User: The target is a BspA family leucine-rich repeat surface protein from Mycoplasma struthionis.

Target sequence: MYQTGRNFAGMFLGSDFNKPIAKWNMTKAKNLSYMFGTVYHEMWSAFNQDISKWNVSNVENFAGMFSGTKFNQDISGWDVSSGKNFSYMFANGYFFNKNLNNWNVSNGKDFSNMFYETFGFDPQSTENWRVKPEANIDSMFSERQGNNYPNWYKKRGSN

Starting minibinder sequence: MARRVKVKFKIEDAKTKKNVEKSEIIKAKSQRELKDKIDEYQDKYKEEYGGGDVRPVEIEDLDDQ

The predicted pose of the binder on its target:
Amino acid sequence: MYQTGRNFAGMFLGSDFNKPIAKWNMTKAKNLSYMFGTVYHEMWSAFNQDISKWNVSNVENFAGMFSGTKFNQDISGWDVSSGKNFSYMFANGYFFNKNLNNWNVSNGKDFSNMFYETFGFDPQSTENWRVKPEANIDSMFSERQGNNYPNWYKKRGSN
Amino acid sequence: MARRVKVKFKIEDAKTKKNVEKSEIIKAKSQRELKDKIDEYQDKYKEEYGGGDVRPVEIEDLDDQ
């Protein structure tokens, strides 16, 4: 465990890791990209531990953190305000269905594929988000949402 | 190894404007196979209910213990 570590990228990528880690000290973490994720061509990673109490306030890179996992713990209380890259964070995370409307994502630059094929996720759970006009939102949500896309997302796609 | 996944769909009936919920147990060996089958059920229900919106809303891995 890295008390001074800032980079946890890929630490459990592609593994069956699913042991309790709620008490890990994450206050210095900057990069959690693909920490629990998996490659797209396999079944889901089993990770679904309660990490709701992690201090992620200094994390800048969440890319793919839960991609392809069974993760569905309530992280709505996370302070993600330092986050810049959210691309793929929940991509193919079929089970994730928590409401994230309280997240401050105003520093986010890349949201591409963040909820792509996150079939259990309700895009209205981001209705309150303030996403920069210049941020990448390509393929951010699952297809076939009809009128269920957030209003801010629909306005960007109309032009 | 194929897994059994329960998928609940929320279906807007285009005639009544009321939501209908249907659950399916889908066997799939990979995420891509599961996505393809979910797409097939979305197409099936969209046709059956007059073209209204159909989306998955709950996913459960029945072989997960």

All the structures and outcomes here are computed predictions, and none has been tested experimentally.

The first trial is R55S, in the binder's third strand, where Arg55 rests against target Asn148. What happens?

Expert: Predicted binding is reduced, so the starting design remains the current lead. The variant has no reliable pose, leaving its contacts unknown. Serine may simply be too short to reach Asn148.

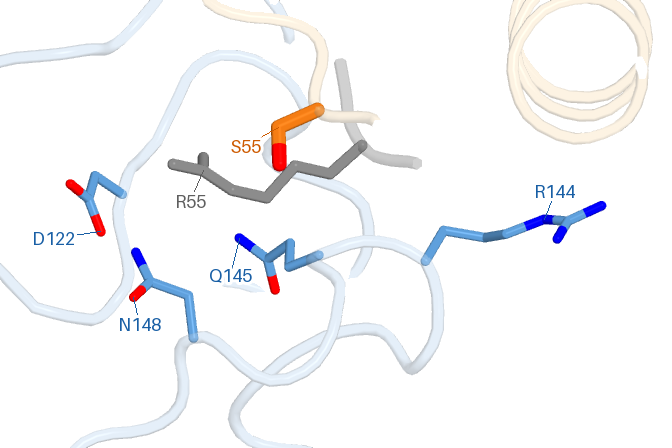
R55S near target Arg144, Gln145 and Asn148, with the old side chain in gray, the new one in orange and target residues in blue. These views use one predicted model apiece and draw its polar contacts as dashes; a bond that most other predictions lack is treated as absent in the text.

User: On the same strand, Asp61 forms a salt bridge with target Lys70 and lies against target Phe95. What does D61K do?

Expert: Computed binding goes down sharply, and the binder cannot be placed with confidence. Reversing the charge probably turns the attraction to Lys70 into repulsion.

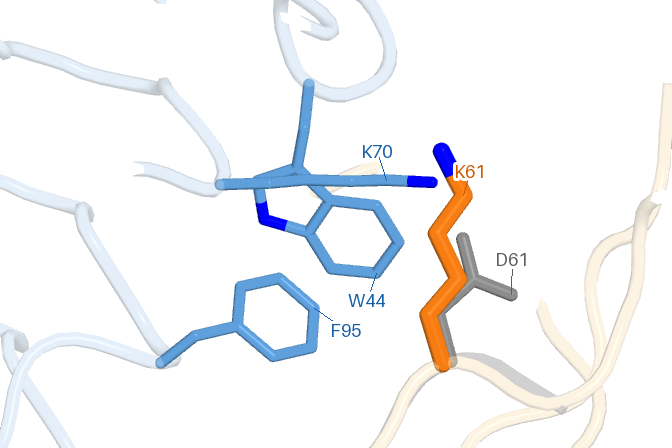
D61K, with the variant overlaid on the earlier design's pose, near target Trp44, Lys70 and Phe95.

User: Next door, binder Glu60 only grazes target Phe95. How does E60Y fare?

Expert: It is a poorer predicted binder, and its position on the target is uncertain. So faint an original contact does not explain the loss.

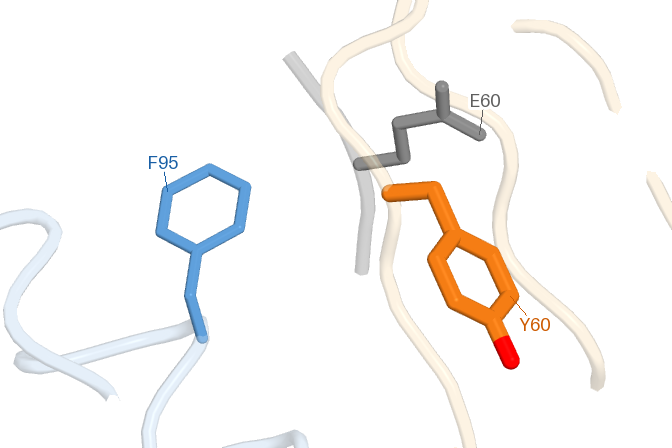
E60Y beside target Phe95.

User: Back at binder Arg55, which leans on target Asn148, what about R55K?

Expert: This swap is predicted to weaken binding, again without a dependable pose. Lysine keeps the charge and much of the length, so with serine also falling short, arginine's full reach or flat guanidinium tip may be what counts.

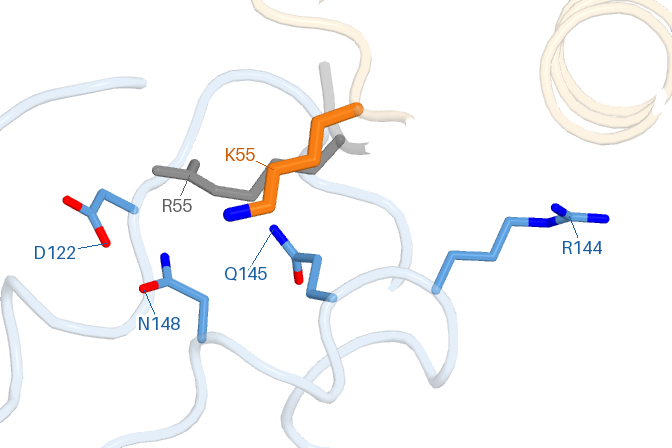
R55K near target Asp122, Arg144, Gln145 and Asn148.

User: In the binder's helix, Lys35 makes a salt bridge with target Glu117 and packs against target Phe119. What comes of K35Y?

Expert: The variant is expected to be a weaker binder. Its pose is too uncertain to read, but tyrosine cannot form the salt bridge, which is a likely cost.

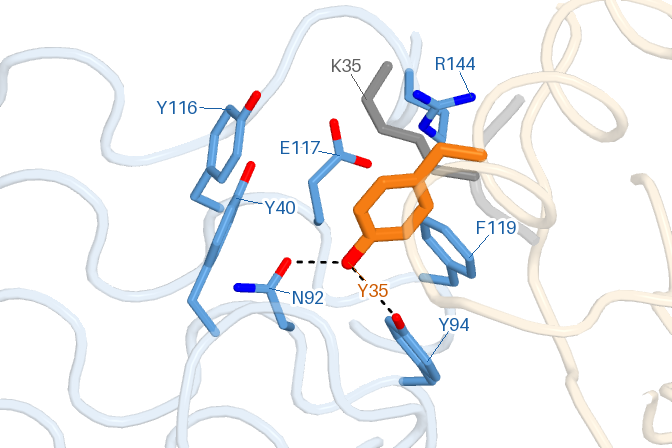
K35Y among target residues including Tyr94, Glu117 and Phe119.

User: Gln31, earlier in the helix, touches target Met43 and Trp44, and its backbone hydrogen bonds to target Tyr94. And Q31M?

Expert: Predicted binding is essentially unchanged, and the swap is not kept. Met31 retains those contacts and adds packing on target Asn92 and Tyr94, while binder Asp61 picks up Trp44. Methionine resembles glutamine in length and flexibility, which may make it an even trade.

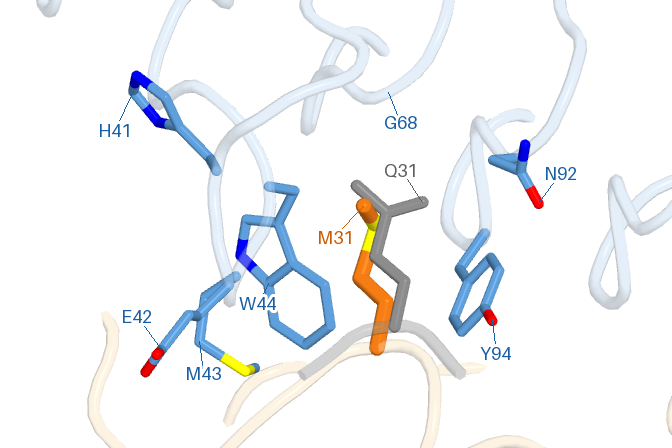
Q31M near target Met43, Trp44, Asn92 and Tyr94.

User: Asp39, also in the helix, has a backbone hydrogen bond to target Arg144. What is the effect of D39Y?

Expert: Computed binding goes up, and this variant becomes the current lead. Tyr39 hydrogen bonds to target Glu117 and lies against target Phe119 and Arg144. Elsewhere, binder Ile59 gains target Gly120, and binder Val5 loses target Trp44. The new contacts may help, as may removing a negative charge near Glu117, but this trial cannot separate the two.

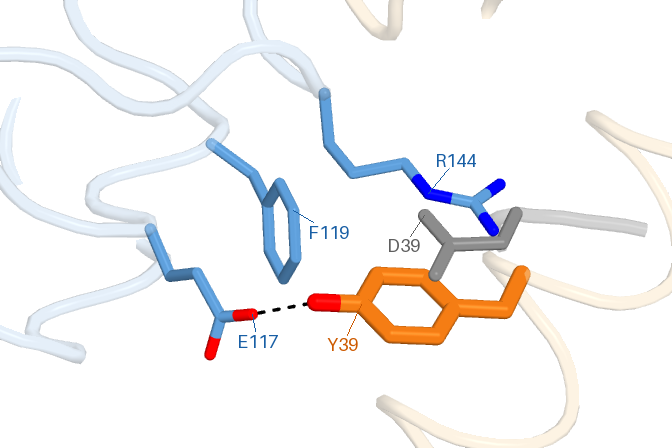
D39Y with target Glu117, Phe119 and Arg144.

User: With binder Tyr39 now meeting target Glu117, Phe119 and Arg144, how does Y39L compare?

Expert: It is a poorer predicted binder, so tyrosine stays. Leu39 touches only Arg144. Losing the other contacts may matter in this particular design, although that does not establish a general need for a ring.

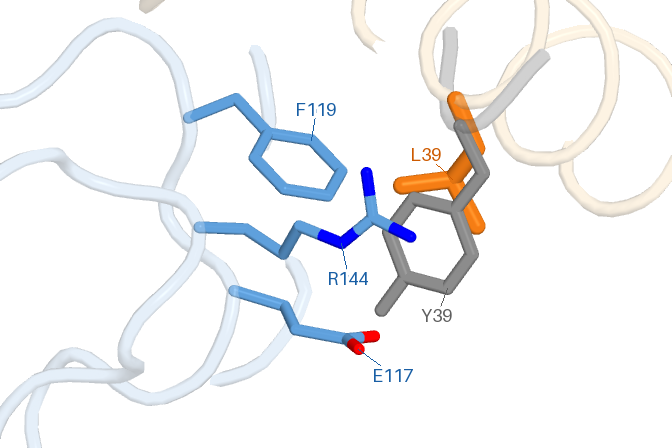
Y39L near target Glu117, Phe119 and Arg144.

User: Leu34 in the binder's helix sits against target Trp44 and Tyr94. What does L34F bring?

Expert: Predicted binding is improved, and Phe34 joins Tyr39 in the current lead. The ring keeps both partners and also reaches target Met43, probably filling this hydrophobic patch more completely. Binder Val5 regains Trp44, binder Gln31 hydrogen bonds to the Met43 backbone, and the backbone of binder Lys35 bonds to Tyr94. The contact between binder Ile59 and target Gly120 disappears.

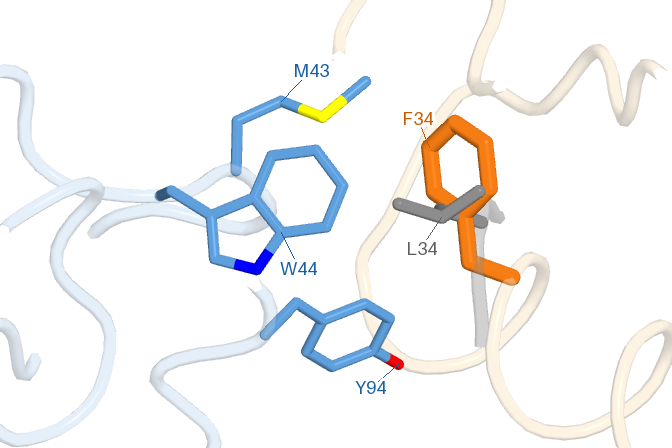
L34F against target Met43, Trp44 and Tyr94.

User: Ala2, in the binder's N-terminal loop, has no lasting contact with the target. Does A2K change anything?

Expert: Computed binding holds about level, and the swap is left behind. Lys2 makes no consistent contact either, so its charge probably has little to act on.

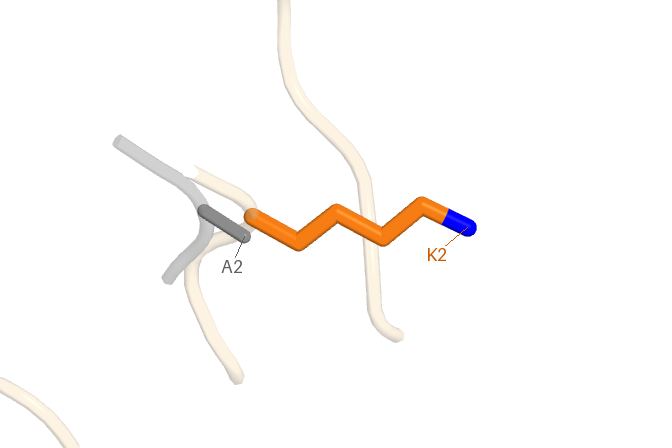
A2K, with no target residue near enough to be drawn.

User: Ser30, in the loop before the binder's helix, touches target Glu42. What about S30N?

Expert: It makes no real difference to predicted binding, so serine stays. Asn30 merely brushes target His41 and Met43, suggesting that neither small polar residue contributes much here.

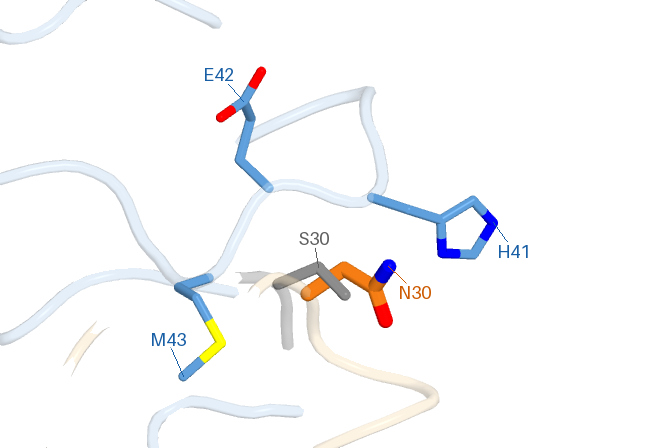
S30N near target His41, Glu42 and Met43.

User: Binder Tyr39 hydrogen bonds to target Glu117, packs against target Phe119 and Arg144, and has a backbone bond to Arg144. How does Y39Q do?

Expert: Computed binding goes down, and the current lead stands. Gln39 only skims Arg144. Further along the helix, binder Gln31 and Phe34 both leave target Trp44, with Gln31 rearranging against target Tyr94 and Phe34 reaching Phe119. The loss could come from these shifts as well as from the missing tyrosine contacts.

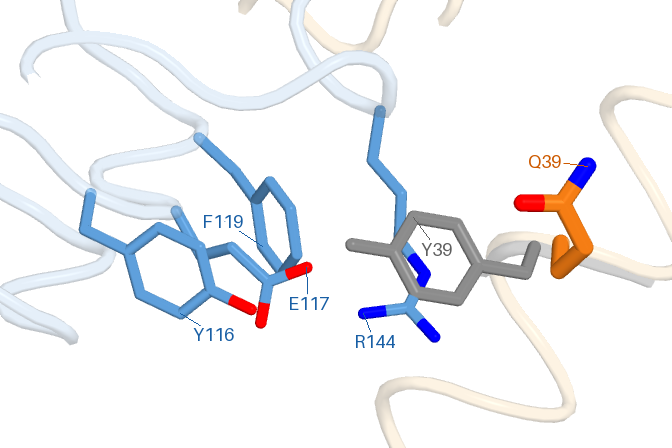
Y39Q near target Tyr116, Glu117, Phe119 and Arg144.

User: One helical turn later, binder Asp43 forms a salt bridge with target Arg144. What happens with D43N?

Expert: It is expected to be a much weaker binder. Asn43 still hydrogen bonds to Arg144, but without a charge. Binder Gln31 trades its bond to the target Met43 backbone for one to the target Val39 backbone, binder Arg32 and Lys35 meet target Tyr40, and binder Tyr39 loses its backbone bond to Arg144. Since asparagine is nearly the same shape as aspartate, the negative charge is probably what holds this end in place.

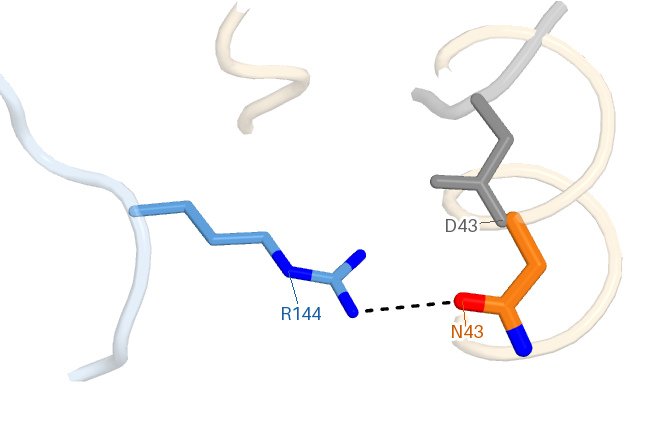
D43N beside target Arg144.

User: Glu47, further down the binder's helix, makes no regular contact with the target. And E47K?

Expert: Predicted binding is about the same, and the swap is not carried forward. Lys47 also stays clear of the target, which likely explains why even a charge reversal is tolerated.

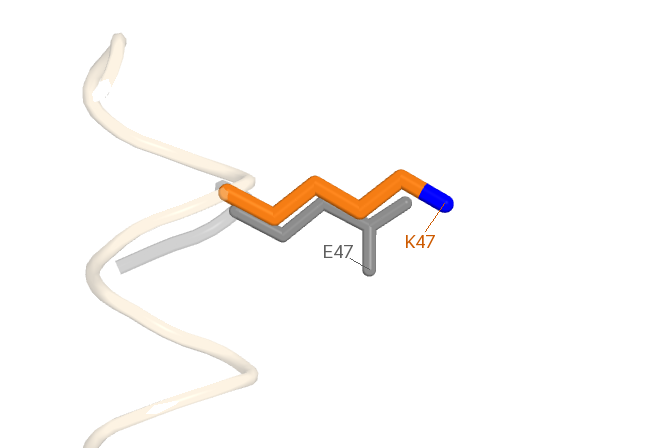
E47K, with no target residue within drawing range.

User: In the binder's first strand, Arg3 rests on target Met43 and lies close to the like charge of target Lys70. What does R3K do?

Expert: The swap is predicted to strengthen binding, so the current lead now carries Lys3, Phe34 and Tyr39. Lys3 packs against target Met43 and Trp44 and is no longer seen close to Lys70. Being positive itself, it probably helps through better placement of that charge and a snugger fit. Binder Ala28 gains Met43, while binder Gln31 and Phe34 leave Trp44 and pick up target Asn92 and Phe119, respectively. Gln31 also loses its backbone bond to target Tyr94.

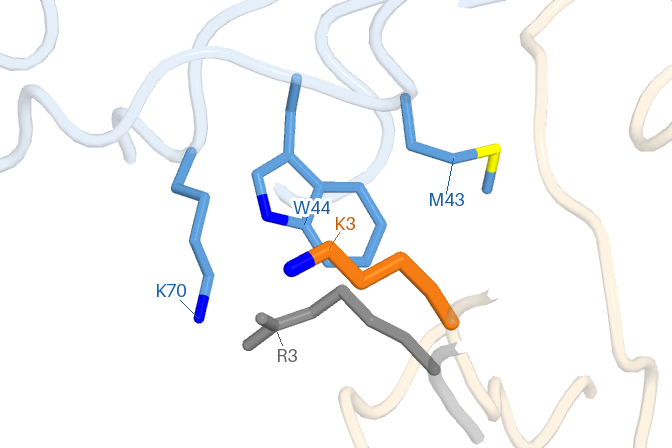
R3K with target Met43, Trp44 and Lys70.

User: Binder Asp61 now lies against target Trp44, Lys70 and Phe95, still with its salt bridge to Lys70. What is the result of D61F?

Expert: Predicted binding is greatly reduced, and aspartate stays. Phe61 touches the same residues but cannot make the salt bridge. Other contacts shuffle, with binder Ser30 and Gln31 meeting target Glu42, and binder Lys3 and Ala28 losing target Trp44 and Met43, respectively. Together with the lysine result, this suggests that the position needs a negative charge, even with aromatic neighbors.

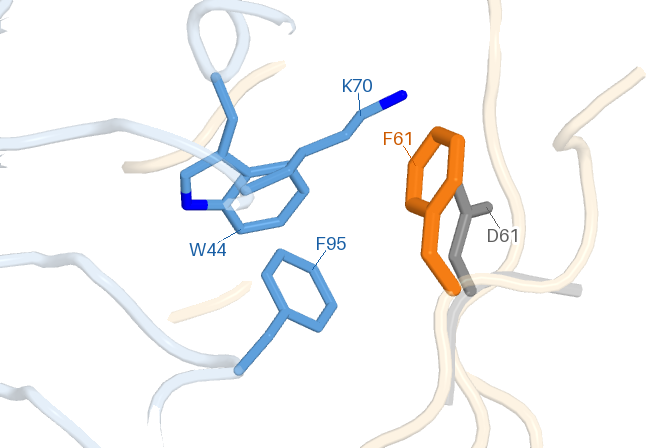
D61F among target Trp44, Lys70 and Phe95.

User: In the current lead, binder Phe34 touches target Met43, Tyr94 and Phe119. How about F34I?

Expert: It is a far poorer predicted binder, so phenylalanine is retained. Ile34 contacts target Trp44 and Tyr94 but misses Met43 and Phe119. Among other shifts, binder Ala28 loses Met43 and binder Tyr39 loses a hydrogen bond to target Glu143. Like leucine, isoleucine seems too small to span the patch, and its branching next to the backbone may also suit the helix less well.

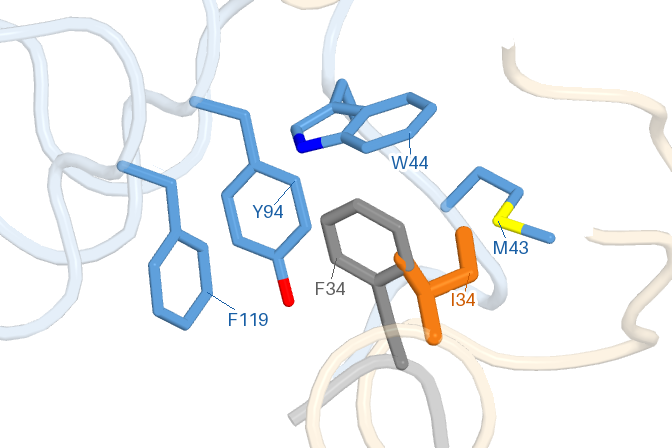
F34I near target Met43, Trp44, Tyr94 and Phe119.

User: Binder Gln31 now hydrogen bonds to the backbone of target Met43 and packs against Met43 and target Asn92. What does Q31L give?

Expert: Computed binding goes down, and glutamine stays. Leu31 actually touches more, adding target Trp44 and Tyr94, with backbone bonds to target Glu42 and Tyr94. However, the bond to Met43 is gone, and binder Lys3, Ala28 and Phe34 lose target Trp44, Met43 and Phe119, respectively. Methionine was tolerated in the starting design, so polarity alone is an unlikely explanation. Leucine's branched shape may unsettle its neighbors.

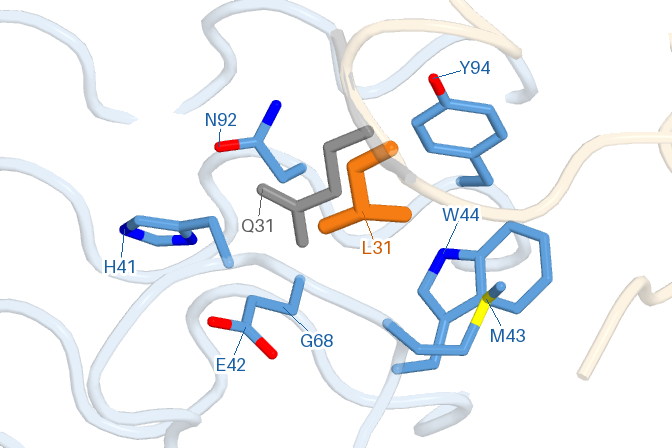
Q31L near target Glu42, Met43, Trp44, Asn92 and Tyr94.

User: In the current lead, binder Tyr39 hydrogen bonds to target Glu143 and meets target Arg144 through packing and a backbone bond. What happens with Y39N?

Expert: Predicted binding is roughly unchanged, and tyrosine is kept. Asn39 hardly touches Arg144, and binder Asp53 loses its packing on target Gly146. The contacts do not explain why asparagine holds up when leucine and glutamine did not. Those were tried in earlier designs, so tyrosine's value may depend on the surrounding residues.

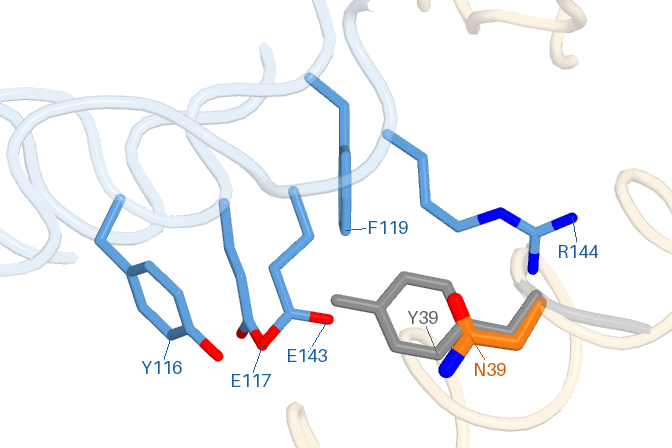
Y39N near target Glu117, Phe119, Glu143 and Arg144.

User: Which design comes out best overall?

Expert: The one combining R3K, L34F and D39Y. It is expected to be a much stronger binder than the starting design, and its interface is modelled with confidence.

Final sequence: MAKRVKVKFKIEDAKTKKNVEKSEIIKAKSQREFKDKIYEYQDKYKEEYGGGDVRPVEIEDLDDQ

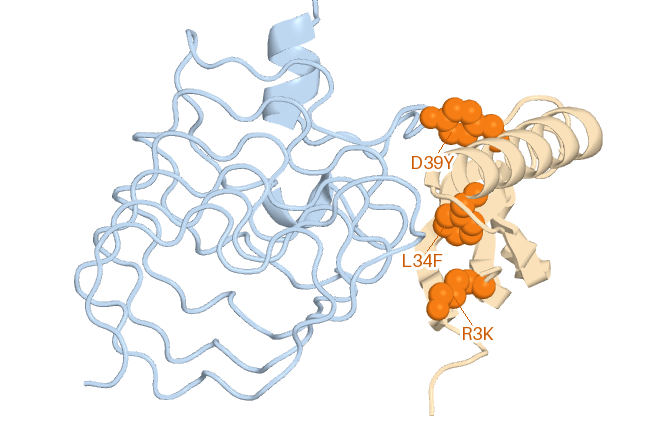
The whole final complex, with the target in pale blue, the binder in pale orange and the side chains that differ from the start as orange spheres.

User: What does this target want from a binder?

Expert: The predictions favor hydrophobic packing on the target's loops, flanked by matched charges. A large aromatic side chain at binder position 34 covers target Met43, Tyr94 and Phe119, and phenylalanine does better there than leucine or isoleucine. Binder Ile38, Pro56 and Ile59 also lie on Phe119, though they were not varied.

For charge, the predictions favor aspartate at binder position 61 facing target Lys70, aspartate at 43 facing target Arg144, and lysine at 35 facing target Glu117. Replacing these partners is the main thing to avoid, since neither a neutral hydrogen bond at 43 nor an aromatic ring at 35 or 61 makes up for the salt bridge.

Finer preferences in the binder are lysine over arginine at 3, against target Met43 and Trp44, and arginine over lysine or serine at 55, against target Asn148. Position 31 appears to suit an unbranched, flexible chain such as glutamine or methionine. Tyrosine is favored at 39, beside target Arg144, although asparagine matches it in the final design. The swaps tried at binder positions 2, 30 and 47 make little predicted difference, but a peripheral position is not always free to change, and tyrosine at 60 is best avoided.